An antibody facing a largely helical surface that mixes hydrophobic and charged side chains has a chemical problem to solve: how to cover the greasy parts without stranding a charge. The surface here belonged to a DUF7344 domain-containing protein from Halopiger, and the binder was an antibody Fv. All structures and binding effects that follow were predicted by computer, and none was measured in a laboratory.

Target sequence: MTSERMQPAMVDRVYDLLSDRRRRHLLYLLLDADRLPVDEIALRLAAWEGETPMTAVDDDRRRQIATALRHNHLPRLADHNVIEYDPDRETVAPGPDFDTVESFVRRTSTIEIDTKPADGASSTWSNGLSD

Starting antibody: VH: EVQLQQSGPELVQPGASVKISCKTSGYIFALETVHWVKQSHGKSLEWIGGILPLLGLTSYKQSFKDKATLTVDKSSSTAYMELNSLTSEDSAVYYCATMDEGYWGQGTLVTVSA VL: DILLTQSPAILSVSPGERVSFSCRASQSIGNRLHWFQQRINGSPRLLIEYRSRRASGIPSRFSGSGSGTDFTLTINSVESEDIADYYCQQLAFLNVTFGSGTKLEIK

This is the structural model for those sequences.
């Protein structure tokens, strides 16, 4: 049938990549973008988490998220080749193996973003971004 | 061969709850959304909600948010739907399905009798 | 929610005839529309996925076409085993919705 019916090791890999909400939302942004600056990703995540427009995002919160991306999430995603992280330019793009998880990322995005309640976390921010 | 095997028919009284099981095999349970669908006699199919087992993420149609609760047991590759506060309007056949792959369970008839 | 309108409610044809089932979406859903067959007392069976791709094991007499808001399922030569209800389903938006169905009858 499809390759998604493969090994337990594939399940473990997908879980490692997508168990964190910030990693999931980073990958959602990459569904429709070629390359994004780390600071822009951090701003969009902060807006999503705070249920606020980007213009109302607290700068300390954005910087905290950017630090978590650089030190934890981006290295983890890059180690699996699902992103390309350019630390000199501070940009992120889909990596050579992004397509191996893309269908699951889209499936997860559908549940997490499109199903948010009327007062959902990403309603004001993610509308029009990934869909 | 992909299979979704649902629990048997339920005859229940108004106000009760029922929990329908959907045991799956032949695919990677953790990675596929399990959807639940209601079909009242002589009527069309109505989506209730879905659950993605790996992450425990759920989504519900608004009209079912207070009616249905979706859960999974990953160790047994089994999805569950609990329907609460049953009324005669809940009498229907309920299906589990992996809609992206097009596999459906055999259906579970729930009859709520006065 | 995306409303899917199927027409007609009933199609009555002779064996060997060509039939077409219509499904119209209330807004564009791209190609993310599936067609199902449901025989009496049976579970839904996937026929066509993503507008036009036949599911595994589906006879070539079934085909799908359309785009955006208007979709068509066609059986180019109806057989007696095709007596069933036919539903369209959209997956472009998470609140999955189904059409009301079209019943195929054989004269």
């Amino acid at each position: 049938m499809t390759s998604e019916r493969m090994q337990p090791a594939m399940v473990d890999r997908v879980y490692d990549l997508l168990s964190d909400r910030r990693r999931r939302h980073l990958l959602y942004l990459l569904l429709d973008a070629d390359r994004l600056p780390v600071d822009e990703i951090a701003l969009r995540l902060a807006a999503w988490e705070g249920e606020t427009p980007m213009t109302a995002v607290d700068d300390d919160r954005r910087r905290q998220i950017a630090t978590a991306l650089r030190h934890n999430h981006l290295p983890r995603l890059a180690d699996h080749n699902v992103i390309e992280y350019d630390p000199d330019r501070e940009t992120v793009a889909p990596g050579p193996d992004f397509d191996t998880v893309e269908s699951f990322v889209r499936r997860t995005s559908t549940i997490e973003i499109d199903t948010k309640p009327a007062d959902g976390a990403s309603s004001t921010w993610s509308n029009g971004l990934s869909d | 061969e992909v299979q979704l095997q649902q629990s048997g028919p339920e005859l229940v009284q108004p106000g009760a709850s029922v929990k329908i099981s959907c045991k799956t095999s032949g695919y990677i349970f953790a990675l596929e959304t399990v959807h639940w669908v209601k079909q009242s006699h002589g009527k069309s199919l109505e989506w209730i909600g879905g659950i993605l087992p790996l992450l425990g993420l759920t989504s519900y149609k608004q009209s079912f948010k207070d009616k249905a609760t979706l859960t999974v047991d990953k160790s047994s590759s089994t999805a569950y739907m609990e329907l609460n506060s049953l009324t005669s309007e809940d009498s229907a056949v309920y299906y589990c399905a992996t809609m992206d792959e097009g596999y459906w369970g055999q259906g579970t008839l729930v009859t709520v009798s006065a | 929610d995306i409303l899917l309108t199927q027409s007609p409610a009933i199609l009555s044809v002779s064996p060997g005839e060509r039939v077409s089932f219509s499904c119209r979406a209330s807004q564009s859903i791209g190609n993310r529309l599936h067609w199902f067959q449901q025989r009496i007392n049976g579970s839904p069976r996937l026929l066509i996925e993503y507008r036009s791709r036949r599911a595994s094991g589906i006879p070539s007499r079934f085909s799908g076409s359309g785009s955006g808001t208007d979709f068509t399922l066609t059986i180019n030569s109806v057989e007696s085993e095709d007596i069933a209800d036919y539903y369209c389903q959209q997956l472009a938006f998470l609140n999955v919705t189904f059409g009301s169905g079209t019943k195929l009858e054989i004269k």

Numbering runs sequentially along each chain. Antibody residues are marked VH or VL, and all others belong to the target.

At the start, VH Leu31, Leu52, Leu54 and Leu55 clustered around the target's Phe104, while VH Glu32 and Asp100 formed salt bridges with Arg107. VL Leu94 lay against Thr110, Ile111 and Asp114.

## VH L31G/T33Q/E101T

In CDR-H1, VH Leu31 rested on Val11, Val14 and Phe104, and its backbone hydrogen-bonded to Arg107. VH Thr33 only brushed Arg107 and Ile111, and VH Glu101, in CDR-H3, grazed Thr2.

The L31G/T33Q/E101T mutant was predicted to lose much of its affinity, and the starting design stayed. No reliable pose emerged. Stripping away the leucine's hydrophobic side chain was a plausible cause, but the other substitutions could have contributed.

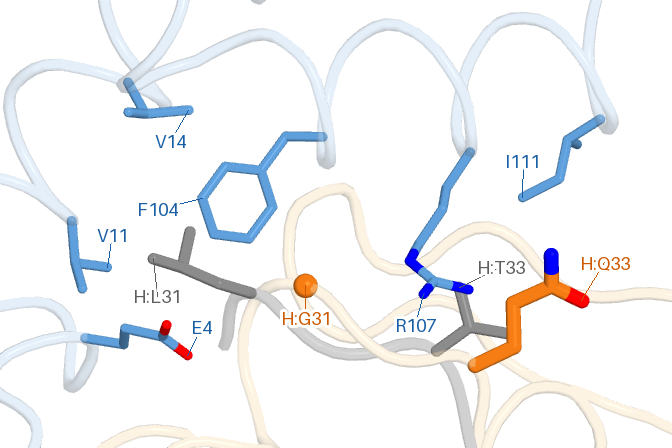
VH L31G and T33Q near Val11, Val14, Phe104, Arg107 and Ile111, with old side chains gray, new ones orange and target residues blue. Here and below, any dashes link polar atoms that lie close in one sampled model; a bond that most other predictions lack is treated as absent in the text.

## VH D100H

This substitution replaced VH Asp100, the CDR-H3 partner of Arg107, with histidine.

The computed verdict on D100H was a severely impaired binder, which was set aside. It could not be placed on the target with confidence. Histidine lacks the negative charge, so this particular design may have depended on the salt bridge.

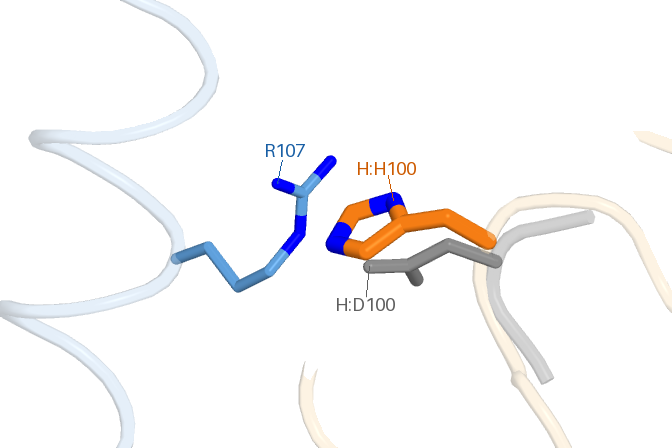
VH D100H beside Arg107, with the mutant laid onto the earlier design's pose.

## VH L52V

VH Leu52, in CDR-H2, sat against Phe104, Thr108 and Ile111, and valine shortened it by one carbon.

With L52V, the predicted result was improved binding, and this became the best design so far. Valine kept the same partners while the pose shifted. VH Ala30 reached Val11, VH Leu55 reached Arg24, and VH Ser59 hydrogen-bonded to Asp114, though VH Ile28 left Met6. The smaller side chain probably let the antibody settle more comfortably.

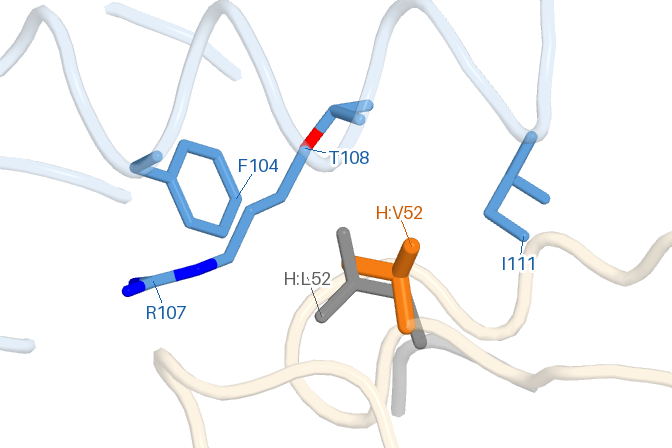
VH L52V among Phe104, Arg107, Thr108 and Ile111.

## VH T58I with VL L94M

VH Thr58, in CDR-H2, just skimmed Ile111. VL Leu94, in CDR-L3, now leaned on Asp114.

What this pair produced was essentially unaltered predicted binding, so it was not kept. Both new side chains touched what the old ones had. The VL Asn31 backbone gained a hydrogen bond to Asp131 while VH Ser59 lost its bond to Asp114, perhaps an even trade.

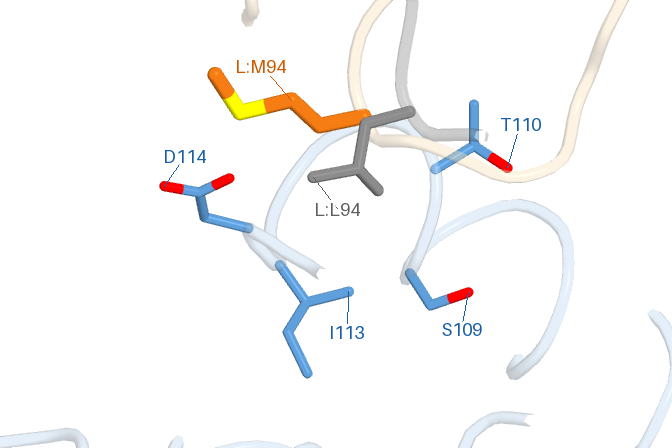
VL L94M near Ser109, Thr110, Ile113 and Asp114.

## VH L57I with VL N95P

VH Leu57, in CDR-H2, touched Glu112, whereas VL Asn95, in CDR-L3, had no lasting contact with the target.

Carrying both substitutions, the antibody improved in predicted binding and became the best design so far. VH Ile57 lay against Arg24 as well as Glu112. VL Leu94 regained Ile111, and VL Arg32 no longer sat near the like-charged Arg106, although the VH Ser59 bond to Asp114 disappeared. VL Pro95 made no steady contact but may have stiffened its loop. Neither substitution was tested alone, so the credit could not be divided.

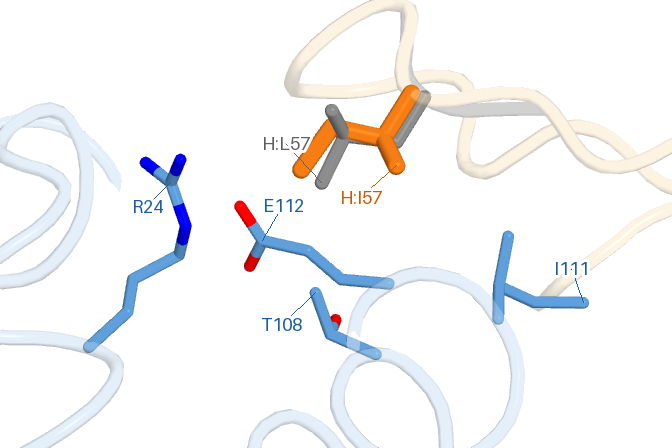
VH L57I with Arg24, Thr108, Ile111 and Glu112.

## VL G30K

VL Gly30, in CDR-L1, had no consistent partner on the target, and lysine added a long, positively charged side chain.

The G30K mutant was expected to keep about the same affinity, and it was not adopted. The lysine merely grazed Ser130, apparently finding no acid to pair with in this pose.

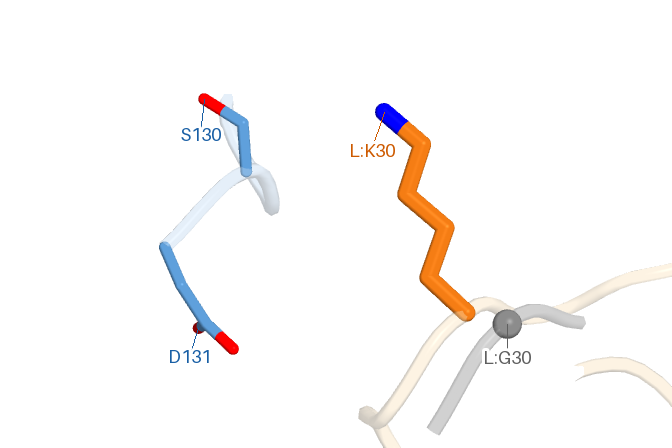
VL G30K near Ser130 and Asp131.

## VL F93G

This substitution removed the ring of VL Phe93, a CDR-L3 residue that did not steadily touch the target.

The prediction for F93G was an equivalent binder, leaving the best design so far in place. Glycine made no stable contact either, which suggested that the ring had contributed little.

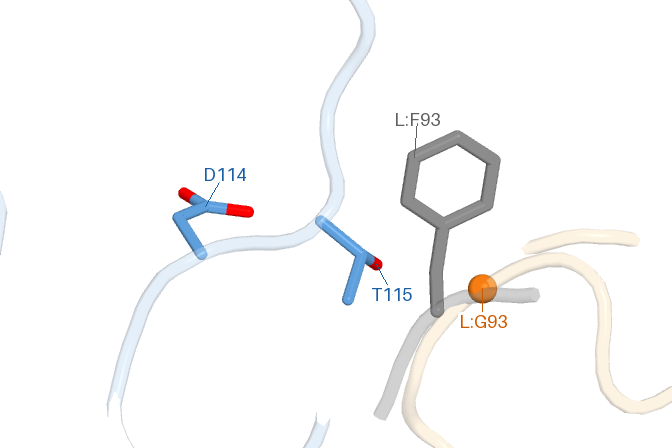
VL F93G near Asp114 and Thr115.

## VH D100H with VL G30K/L94A

VH Asp100 lay against Arg107 and formed a salt bridge with it. VL Gly30 was unengaged, and VL Leu94 covered Thr110 and Ile111.

Taking on these substitutions brought no real change in predicted binding, and none was retained. In a shifted pose, VH His100 still touched Arg107, without the salt bridge. VL Lys30 brushed Ser130 and Asp131, and VL Ala94 brushed Thr110 and Thr115. VL Phe93 reached Thr115, while VL Arg32 again approached Arg106. The cost of D100H thus seemed to depend on the rest of the antibody, though the contacts did not show why.

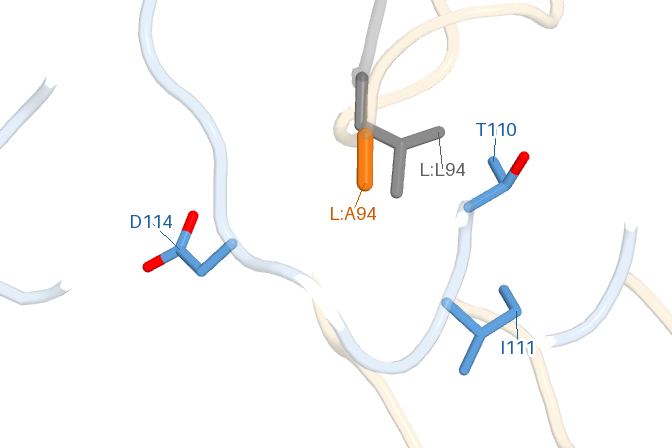
VL L94A near Thr110, Ile111 and Asp114.

## VH E32R

VH Glu32, in CDR-H1, was the other acid paired with Arg107, and arginine reversed its charge.

E32R left modelled binding about where it was, and glutamate stayed. VH Arg32 rested against Arg107 despite their like charges. Arginines can stack, and VH Asp100 was still available, which may have softened the repulsion.

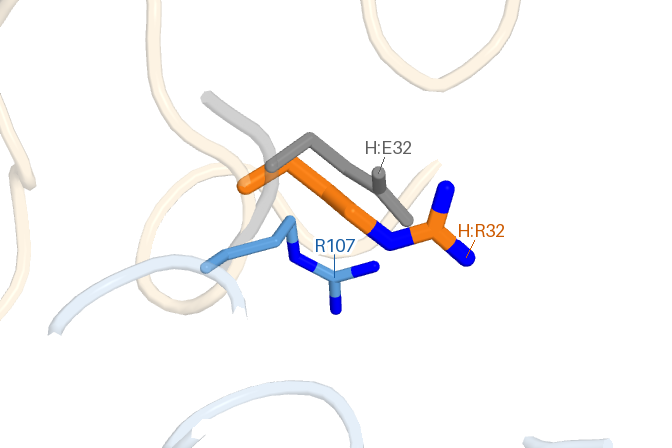
VH E32R beside Arg107.

## VL L94D

Here aspartate replaced VL Leu94, which had been lying on Thr110 and Ile111.

With L94D, the antibody was greatly impaired in predicted binding relative to the best design so far, and the mutant was dropped. No dependable pose was found. Since methionine and alanine had been tolerated in other mutants, the likely trouble was a negative charge beside hydrophobic Ile111 and acidic Asp114.

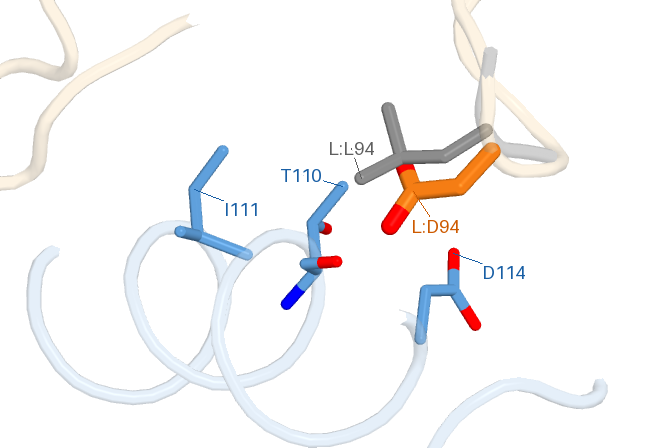
VL L94D near Thr110, Ile111 and Asp114, with the mutant laid onto the earlier design's pose.

## VH L31F/L55F/T58S

VH Leu31 touched Val11, Val14 and Phe104, and VH Leu55, in CDR-H2, touched Tyr15, Arg24 and Phe104. VH Thr58 was at the fringe of Ile111.

The L31F/L55F/T58S mutant was predicted to lose affinity heavily and was discarded. Both rings kept the old partners, with VH Phe31 adding Met6 and VH Phe55 adding Leu18 and Ser19. VH Ser58 skimmed Ile111 and Thr115. However, VH Ile28 lost Gln7, VH Ala30 lost Val11, and VH Leu54 lost Val14. The extra bulk may have pried these neighbors away, though no single substitution could be blamed.

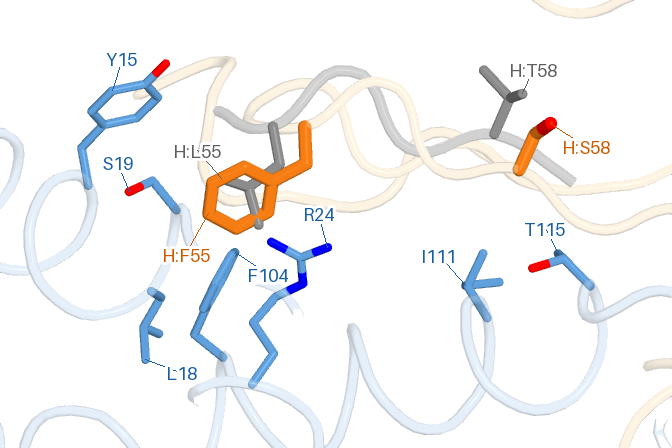
VH L55F and T58S with Tyr15, Leu18, Ser19, Arg24, Phe104, Ile111 and Thr115.

## VH L31Q with VL R32K/L94F

VH Leu31 occupied the patch of Val11, Val14 and Phe104, and VL Leu94 met Thr110 and Ile111. VL Arg32, in CDR-L1, had no regular partner.

The computed verdict was a much poorer binder, which went no further. The pose moved, and VH Gln31 left the patch for Arg5 and Met6, its backbone bonding to Arg107. VL Phe94 turned to Thr115 and Trp125, and VL Lys32 met Ser126. These and other new contacts apparently could not replace the lost hydrophobic packing, although the individual effects remained unresolved.

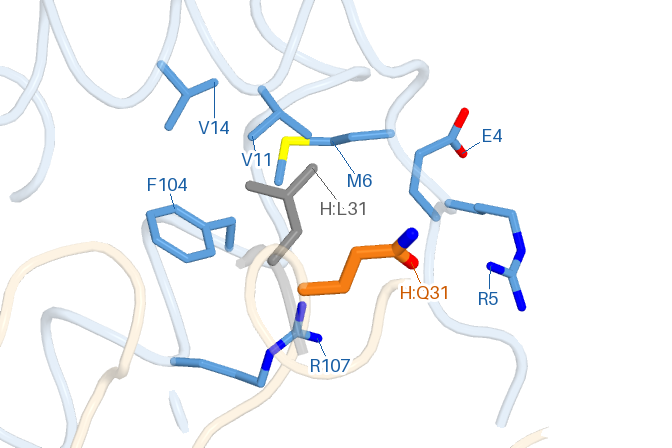
VH L31Q with Arg5, Met6, Val11, Val14, Phe104 and Arg107.

## VH L54E

This substitution put glutamate in place of VH Leu54, which nestled against Val14, Tyr15 and Phe104 from CDR-H2.

On taking up L54E, the antibody suffered a large predicted loss of binding, so leucine remained. Glutamate held on to Tyr15 alone. As the pose shifted, VH Tyr27 picked up Met6, but VH Ile28, Ala30 and Val52 lost Gln7, Val11 and Thr108, respectively. Burying a carboxylate in so hydrophobic a patch was probably too costly.

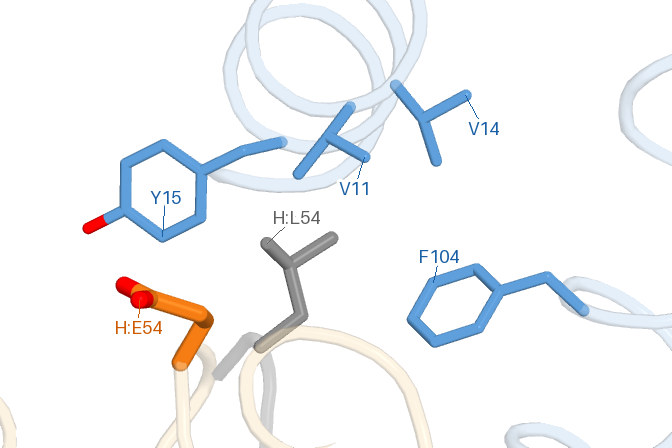
VH L54E with Val11, Val14, Tyr15 and Phe104.

## VL G30K/F93G/L94A

Neither VL Gly30 nor VL Phe93 held a steady contact, while VL Leu94 still rested on Thr110 and Ile111.

What G30K/F93G/L94A produced was tighter predicted binding, and all three substitutions were kept. The pose shifted, and VL Lys30 formed a salt bridge with Asp32. VL Gly93 lightly touched Thr110, Ile113 and Thr115, while VL Ala94 made backbone-to-backbone hydrogen bonds with those residues and still touched Ile111. VH Ser59 bonded to the Ile111 backbone, VL Ile2 reached Thr115, and VL Tyr50 reached Arg106.

Smaller side chains probably let CDR-L3 approach closely enough for the backbones to pair. G30K and F93G had each been neutral alone and L94A was never isolated, so the gain could be credited only to the combination.

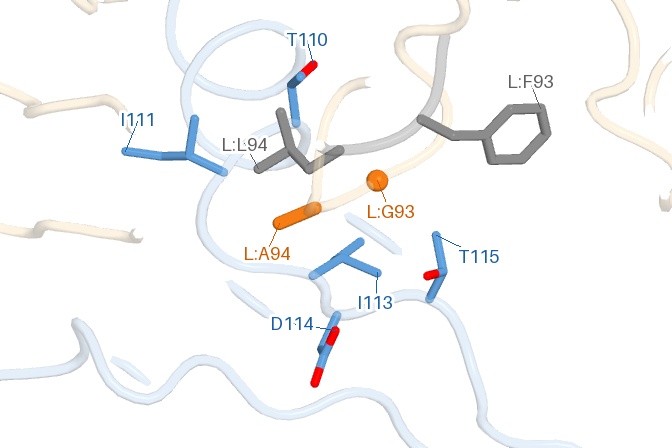
VL L94A and F93G with Thr110, Ile111, Ile113, Asp114 and Thr115.

## The resulting antibody

The best design overall carried VH L52V/L57I and VL G30K/F93G/L94A/N95P. It was predicted to bind far better than the starting antibody, with a confidently modelled interface.

Final antibody: VH: EVQLQQSGPELVQPGASVKISCKTSGYIFALETVHWVKQSHGKSLEWIGGIVPLLGITSYKQSFKDKATLTVDKSSSTAYMELNSLTSEDSAVYYCATMDEGYWGQGTLVTVSA VL: DILLTQSPAILSVSPGERVSFSCRASQSIKNRLHWFQQRINGSPRLLIEYRSRRASGIPSRFSGSGSGTDFTLTINSVESEDIADYYCQQLAGAPVTFGSGTKLEIK

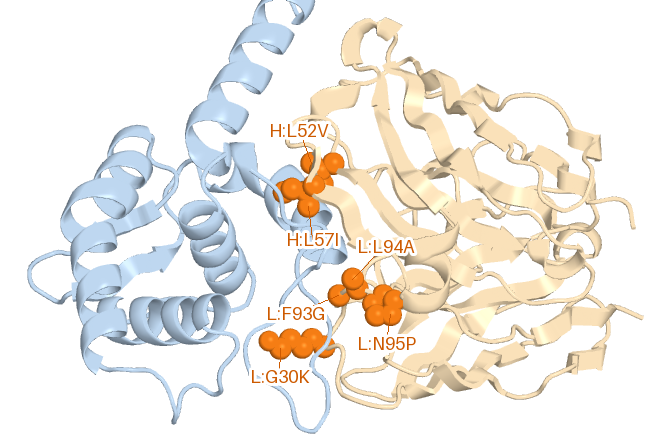
The whole final complex, with the target pale blue, the antibody pale orange and side chains that differ from the start as orange spheres.

The predictions favored medium-sized aliphatic side chains on the helical patch: leucines at VH 31, 54 and 55 over Val11, Val14, Tyr15 and Phe104, with the smaller valine at VH 52 against Phe104, Thr108 and Ile111. Isoleucine at VH 57 and proline at VL 95 were favored as a pair. Acids at VH 32 and 100 matched Arg107, though each could be replaced in some setting. Along Thr110 to Thr115, the models favored glycine and alanine at VL 93 and 94, allowing backbone pairing, together with a lysine at VL 30 facing Asp32.

The clearest things to avoid, by these predictions, were acids at VH 54 and VL 94. Combinations that shrank VH Leu31, made it polar, or enlarged it along with VH Leu55 were also strongly disfavored.